The target was an acyl carrier protein from Alphaproteobacteria, with this sequence: MNIEEKIRTLITQNVGGVDGNAIPSDAILLEAGLDSLDTATVLLEVQEEFDITLPEGQENDFDTIAKMTKFVSNLLK

The starting binder was a nanobody (VHH), with this sequence: DVQLQESGGGLVQAGGSLRLSCAASGSTFGNHRSGWWRQAPGKEREFVAQIDPGGTTYLADSVKGRFTISIDSAENTLALQMNRLKPEDTAVYYCFAHVGTTYWGQGTQVTVSS

Here is the predicted structure of the unmutated complex.
Amino acid sequence: MNIEEKIRTLITQNVGGVDGNAIPSDAILLEAGLDSLDTATVLLEVQEEFDITLPEGQENDFDTIAKMTKFVSNLLK
Amino acid sequence: DVQLQESGGGLVQAGGSLRLSCAASGSTFGNHRSGWWRQAPGKEREFVAQIDPGGTTYLADSVKGRFTISIDSAENTLALQMNRLKPEDTAVYYCFAHVGTTYWGQGTQVTVSS
Repeated sequence: MNIEEKIRTLITQNVGGVDGNAIPSDAILLEAGLDSLDTATVLLEVQEEFDITLPEGQENDFDTIAKMTKFVSNLLK
Repeated sequence: DVQLQESGGGLVQAGGSLRLSCAASGSTFGNHRSGWWRQAPGKEREFVAQIDPGGTTYLADSVKGRFTISIDSAENTLALQMNRLKPEDTAVYYCFAHVGTTYWGQGTQVTVSS
């Protein structure tokens, strides 16, 4: 399962009422039905899923599925 | 099942210090990723500090040199020592621990007056 698919699964599993597969990869998560607590939770779950530590970035660094996928991919290189 | 409870928040003048504590039931700190996030009014919840199994710590750039995260093994608490506090540090502070899934505390208010 690729990185993006895992992130979408984590969103579905951790955010009630949201289907991670229905969110466009470039959609801002806070505008797609996630609140700030949801976004923080998803980032923490991503750290566990991929056994990484995401860097402290600007809030825009992780605000879409595409951006999260890119950061995870770069850290796993 | 894990429950987390923060304590130690309050009102403090700029330049002051506070020590936050997070008590856990159902888990032992040190075996799981744990840390602190905060949320100021009108802002997104933001990362503050994390400690991983094995003791490696991570701090947000805005608090490096001022905040320290640690675990008190005897009391099974996670602590955030906050020094040289600024009005910009005013927020509700939430502890978290990942024990199979992410758990959050209820939050404790820190207010830094100028």

The site combined a helical face of the target with the loop that follows it. In the starting design, the binder's framework covered much of the helical face: Trp37 and Trp104 lay against the target's Ala40 and Leu44, Trp104 also reached Leu37 and Thr41, and the binder's Glu44 and Arg45 met the target's Leu30, Ser36 and Leu37. From CDR3, Phe96 touched the target's Leu44, while His98 and Thr102 engaged its acidic stretch at Glu45 and Glu48. Arg33 of CDR1 and Gln50 of CDR2 met the target's Gln47, and the binder's Asp52, Tyr58 and Phe47 rested on the loop at Thr53 and Glu56.

Residues are numbered sequentially along each chain, not by an antibody scheme. All structures and binding effects here are model predictions, and none should be read as an experimental finding. Each round was built on the best design so far, called the incumbent, and compared with it.

## Round 1: positions 52, 58 and 102

Giving the binder serine in place of Asp52, leucine in place of Tyr58 and asparagine in place of Thr102 was predicted to make binding much weaker. Asp52 had hydrogen-bonded to the target's Thr53, and Tyr58 had leaned on the same residue. Thr102 had sat against the target's Thr41 and bonded to Glu45 through both backbone and side chain. The variant could not be placed reliably on the target, and the loss could not be assigned to any one substitution.

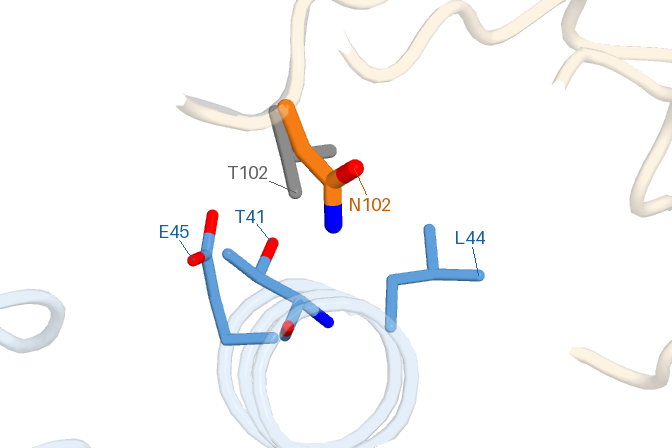
Asparagine in place of Thr102, overlaid on the earlier pose near the target's Thr41, Leu44 and Glu45, with the old side chain gray, the new one orange and target residues blue. Here and below, any dashes link polar atoms that lie close in one sampled model; only those that persist from model to model count as bonds in the text.

## Round 2: position 33

With tyrosine in place of Arg33, the binder was expected to hold the target far less avidly. The arginine had formed a salt bridge with the target's Glu48, lain along Gln47 and hydrogen-bonded to the backbone of Gln47 and Ile52. Tyrosine has neither the charge nor the spread of hydrogen-bond donors to do all this, which may explain why no convincing complex emerged.

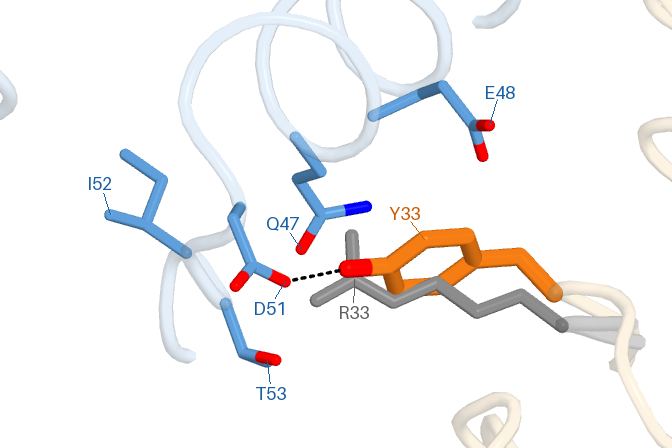
Tyrosine in place of Arg33, with the target's Gln47, Glu48, Ile52 and Thr53.

## Round 3: position 52

Arginine in place of Asp52 seemed, in the model, to hurt binding badly. The short aspartate had been hydrogen-bonded to the target's Thr53, whereas the variant had no dependable docking position. A long cation may have been hard to fit there, close to the binder's own Arg33. The target's overall acidity evidently did not make positive charge welcome everywhere.

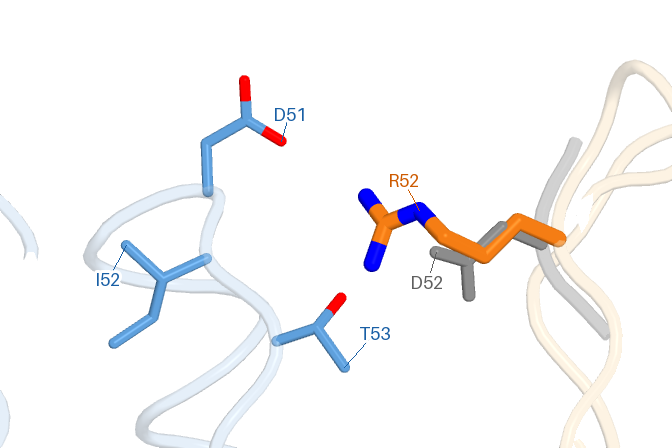
Arginine in place of Asp52, overlaid on the earlier pose beside the target's Asp51, Ile52 and Thr53.

## Round 4: positions 58, 98 and 101

In the variant with leucine in place of Tyr58, tyrosine in place of His98 and glutamate in place of Thr101, the modelled interaction with the target was strengthened. Where Tyr58 had rested on the target's Thr53, Leu58 nestled against Leu54, Glu56 and Glu59. Tyr98 gave up the histidine's hydrogen bond to Glu45 but lay against both Glu45 and Glu48. Position 101 stayed peripheral, only grazing Glu45.

The binder's Phe47 also moved from the target's Glu56 to Leu54 and Glu59, and gained a backbone hydrogen bond to Asn60. Arg33 lost its bond to the Gln47 backbone, and Trp37 lost touch with Leu44. Closer nonpolar contact with the loop plausibly outweighed these losses, though no single substitution could be credited. All three were carried forward in the new incumbent.

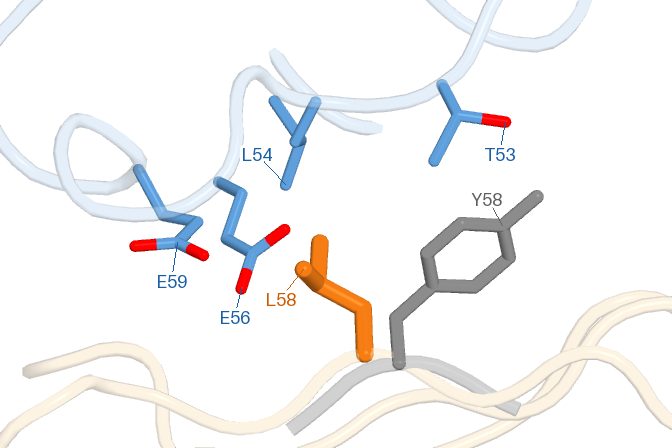
Leucine in place of Tyr58, with the target's Thr53, Leu54, Glu56 and Glu59.

## Round 5: position 98

For the variant with valine in place of Tyr98, predicted affinity fell far below the incumbent's. Valine still reached the target's Glu48 but no longer Glu45, and the binder's Phe47 came away from Leu54. The small, branched side chain was probably too short to span the glutamates as the ring had.

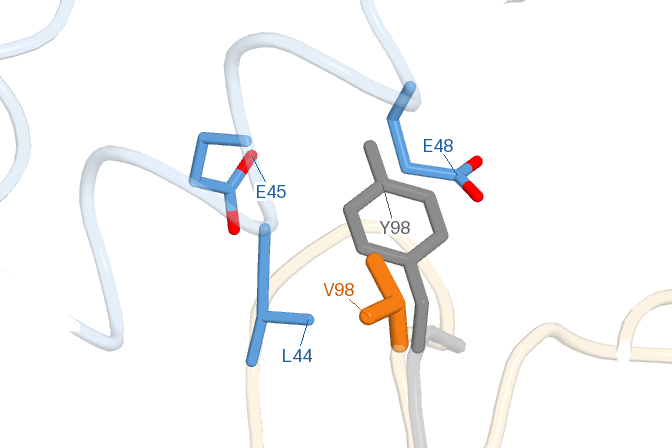
Valine in place of Tyr98, with the target's Leu44, Glu45 and Glu48.

## Round 6: position 33

Introducing aspartate in place of Arg33 was expected to make binding much weaker. In the incumbent, the arginine had paired with the target's Glu48, lain on Gln47 and hydrogen-bonded to Thr53 and the Ile52 backbone. The variant yielded no trustworthy arrangement. Aspartate probably both fell short of those partners and turned attraction to Glu48 into repulsion.

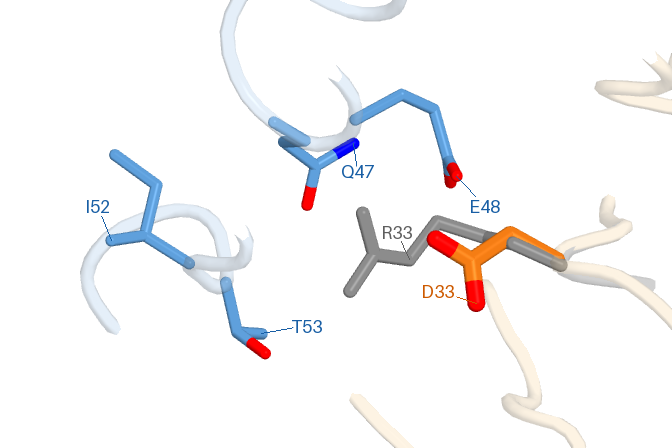
Aspartate in place of Arg33, overlaid on the earlier pose with the target's Gln47, Glu48, Ile52 and Thr53.

## Round 7: position 96

With tyrosine in place of Phe96, the binder was predicted to bind far less avidly. Phenylalanine had pressed on the target's Leu44, but tyrosine kept no consistent contact. The binder shifted, separating its Arg45 from the target's Leu37 and its Phe47 from Leu54 and Glu59. Only a hydroxyl had been added, suggesting that this nonpolar spot had little room for extra length or polarity.

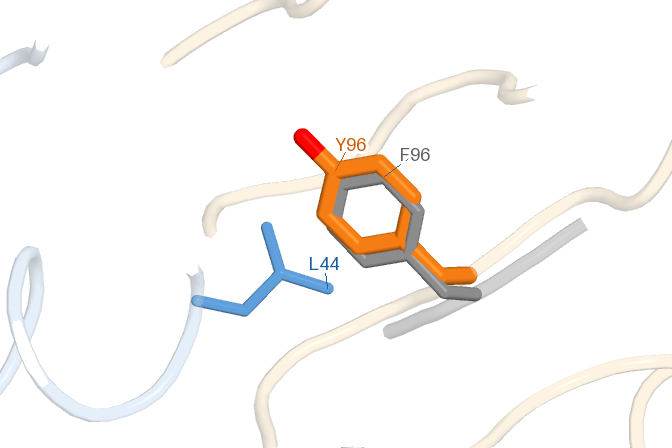
Tyrosine in place of Phe96, with the target's Leu44.

## Round 8: positions 50, 58 and 96

Glycine in place of Gln50, glutamate in place of Leu58 and alanine in place of Phe96 together appeared very harmful to predicted binding. No credible complex was found. The substitutions removed the side chain bonded to the target's Gln47, put negative charge where leucine had met Glu56 and Glu59, and took the ring off Leu44. Any of these could have contributed.

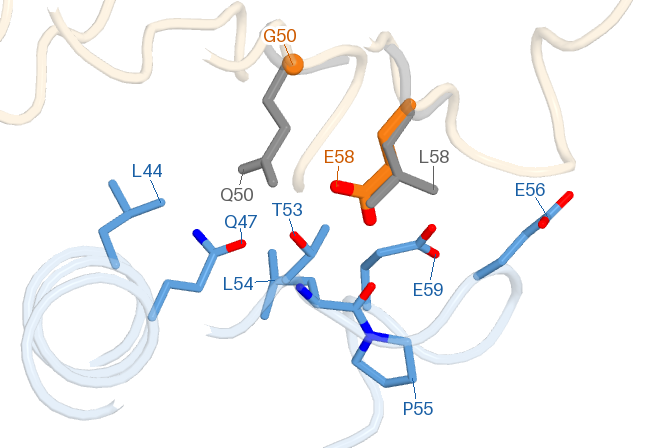
Glutamate in place of Leu58 and glycine in place of Gln50, overlaid on the earlier pose near the target's Gln47, Leu54, Glu56 and Glu59.

## Round 9: positions 33, 58 and 59

In the variant with aspartate in place of Arg33, isoleucine in place of Leu58 and threonine in place of Leu59, the computed interaction was greatly weakened. Its placement on the target was uncertain. Leu58 had been seated on the target's loop, while Leu59 had only brushed Glu59. Since Asp33 alone had been similarly damaging, the round said little about the other two substitutions.

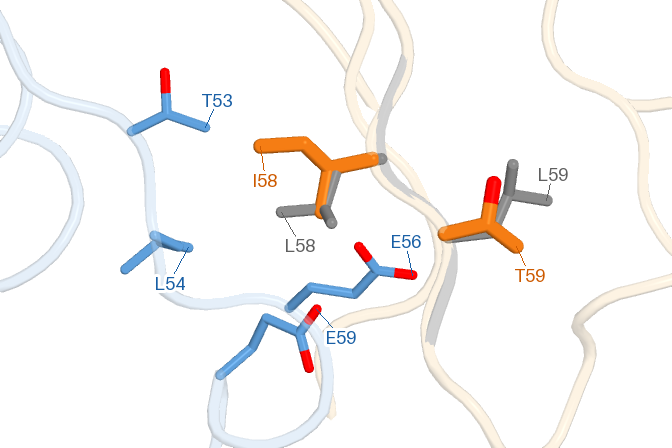
Isoleucine in place of Leu58 and threonine in place of Leu59, overlaid on the earlier pose with the target's Thr53, Leu54, Glu56 and Glu59.

## Round 10: position 101

For the variant with arginine in place of Glu101, predicted affinity rose relative to the incumbent. Both side chains made only glancing contact with the target's Glu45, so no new salt bridge explained the gain. Reversing the charge beside an acidic surface may have helped at longer range, and the binder's Trp37 also regained its contact with the target's Leu44. Arg101 joined Leu58 and Tyr98 in the new incumbent.

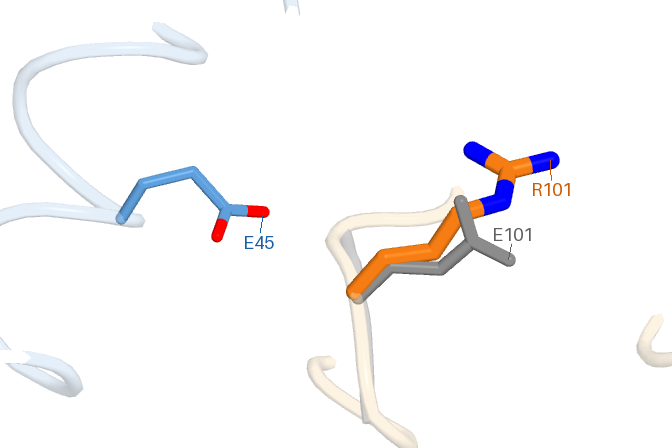
Arginine in place of Glu101, with the target's Glu45.

## Round 11: positions 52, 58 and 98

Combining tyrosine in place of Asp52, valine in place of Leu58 and histidine in place of Tyr98 was predicted to make binding much weaker. The variant found no reliable seat on the target. Asp52 had by then been only just touching the target's Thr53, but Leu58 had covered the loop and Tyr98 had spanned Glu45 and Glu48. Shrinking those two side chains or adding bulk at 52 might have been responsible, although histidine had been compatible with the starting complex.

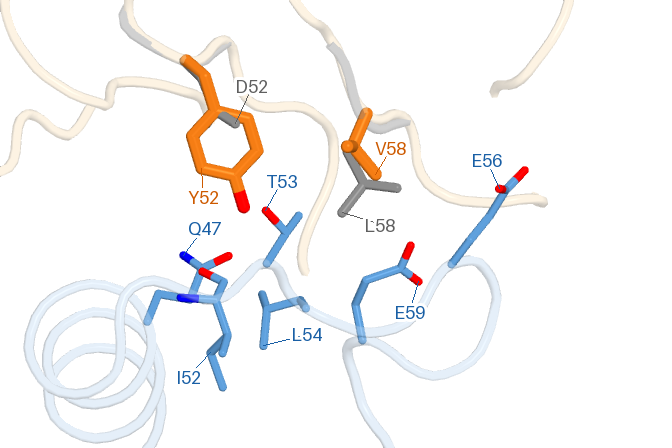
Valine in place of Leu58 and tyrosine in place of Asp52, overlaid on the earlier pose near the target's Thr53, Leu54, Glu56 and Glu59.

## Round 12: position 33

With proline in place of Arg33, the binder was expected to engage the target far less avidly. No well-defined complex formed in the model. Proline could supply neither the salt bridge to the target's Glu48 nor the hydrogen bond to the Ile52 backbone, and it may also have distorted CDR1.

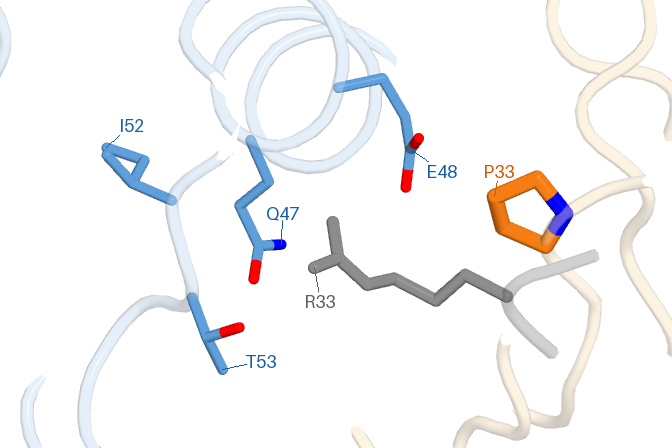
Proline in place of Arg33, with the target's Gln47, Glu48, Ile52 and Thr53.

## Round 13: positions 33, 58 and 59

Asparagine in place of Arg33, aspartate in place of Leu58 and lysine in place of Leu59 seemed to hurt modelled binding severely. Asn33 touched and hydrogen-bonded to the target's Glu48, but lacked the salt bridge and the reach to Gln47 and Ile52. Asp58 left Leu54, Glu56 and Glu59 and merely skimmed Thr53, while Lys59 found no lasting partner.

The binder's Phe47 also lost its hold on the target's Leu54, Glu59 and Asn60, although Thr102 gained contact with Leu44. The pattern suggested a release of the acidic loop, but the share of each substitution remained unknown.

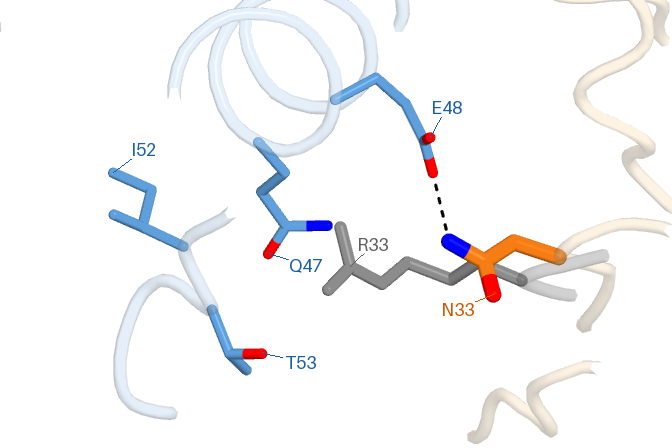
Asparagine in place of Arg33, with the target's Gln47, Glu48, Ile52 and Thr53.

## Round 14: position 96

In the variant with leucine in place of Phe96, the predicted interaction was sharply weakened. The contact with the target's Leu44 gave way to a complex too uncertain to interpret. Leucine is also nonpolar, so this result and the earlier tyrosine suggested a need for phenylalanine's particular size and flat shape.

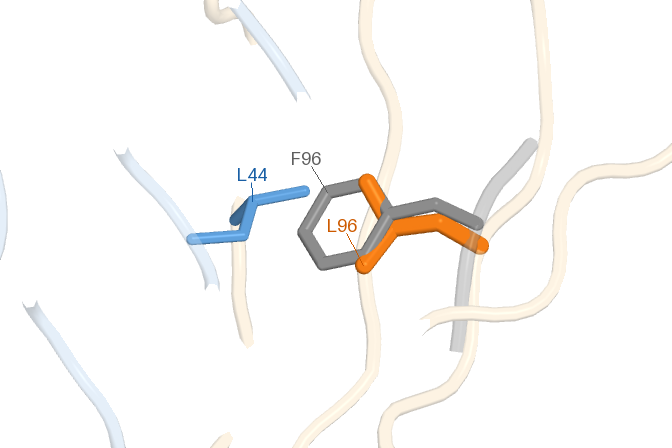
Leucine in place of Phe96, with the target's Leu44.

## Round 15: position 98

For the variant with aspartate in place of Tyr98, computed affinity dropped far below the incumbent's. The model could not settle on a binding position. Aspartate removed the ring that had lain across the target's Glu45 and Glu48, and probably added repulsion from both.

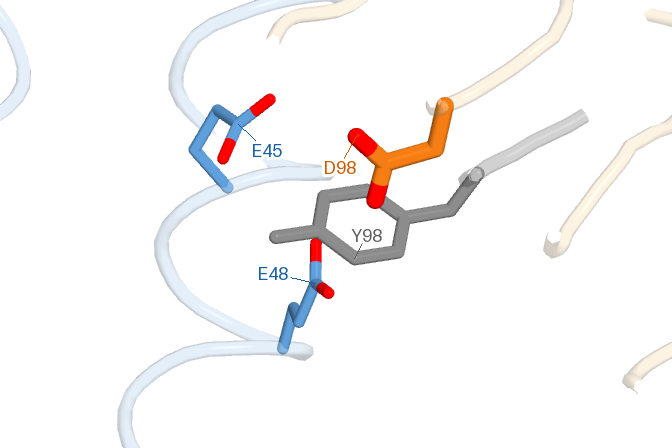
Aspartate in place of Tyr98, with the target's Glu45 and Glu48.

## Round 16: positions 52, 96 and 98

Introducing asparagine in place of Asp52, histidine in place of Phe96 and phenylalanine in place of Tyr98 was expected to make binding much weaker. No dependable complex resulted. Given the earlier sensitivity of position 96, a polar ring against the target's Leu44 was a reasonable suspect. Neither the lost charge near Thr53 nor the lost hydroxyl near Glu45 and Glu48 was tested alone.

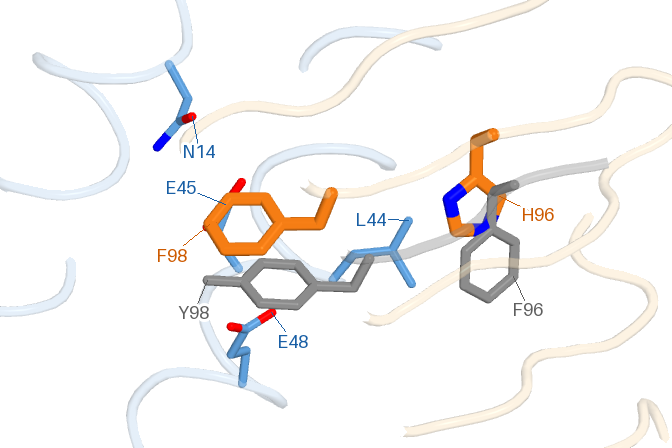
Phenylalanine in place of Tyr98 and histidine in place of Phe96, with the target's Asn14, Leu44, Glu45 and Glu48.

## Round 17: positions 53, 101 and 102

With leucine in place of Pro53, glutamine in place of Arg101 and asparagine in place of Thr102, the binder was predicted to bind far less avidly. Its position on the target was again unresolved. Pro53 had made no regular contact but may have shaped CDR2, Arg101 had supplied positive charge near the target's Glu45, and Thr102 had hydrogen-bonded to that glutamate. Asn102 had also featured in round 1, but never alone, so its role stayed uncertain.

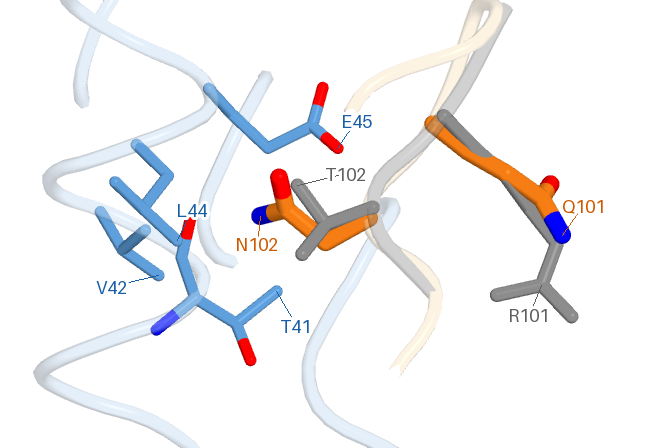
Asparagine in place of Thr102 and glutamine in place of Arg101, overlaid on the earlier pose with the target's Thr41, Val42, Leu44 and Glu45.

## The resulting design

The best design overall came from round 10, with this sequence: DVQLQESGGGLVQAGGSLRLSCAASGSTFGNHRSGWWRQAPGKEREFVAQIDPGGTTLLADSVKGRFTISIDSAENTLALQMNRLKPEDTAVYYCFAYVGRTYWGQGTQVTVSS

It carried leucine in place of Tyr58, tyrosine in place of His98 and arginine in place of Thr101. It was predicted to bind far better than the starting design, and its interface was modelled with confidence.

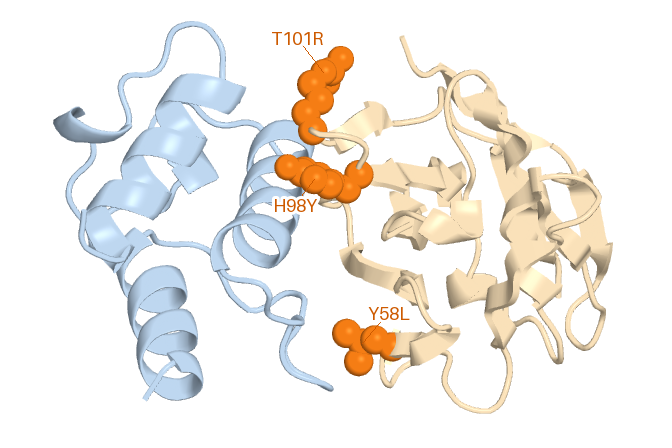
The whole final complex, with the target pale blue, the binder pale orange and the side chains that differ from the start as orange spheres.

## What the target wanted

On the helical face, the predictions favored aromatic cover for the target's Leu37, Ala40 and Leu44, supplied by the binder's Trp37, Trp104 and Phe96. The tryptophans were never varied, but position 96 tolerated neither tyrosine nor leucine.

Around the target's Glu45, Gln47 and Glu48, they favored the long, positive Arg33 and a ring at 98, with tyrosine there in the best design. Arginine was preferred to glutamate at 101, despite little direct contact. The binder's Gln50 and Thr102 provided hydrogen bonds to Gln47 and Glu45, though neither was changed in isolation.

On the target's loop, the favored arrangement set the binder's Leu58 and Phe47 against Leu54 and Glu59, with Lys64 forming a salt bridge to Glu56. The evidence for Leu58 came only from combined substitutions. The binder's Asp61 remained near the like-charged Glu56, an untested liability.

The predictions argued against acidic side chains at 33, 98 and 101, and less certainly at 58. They also disfavored tyrosine or proline at 33, valine at 98 and arginine at 52.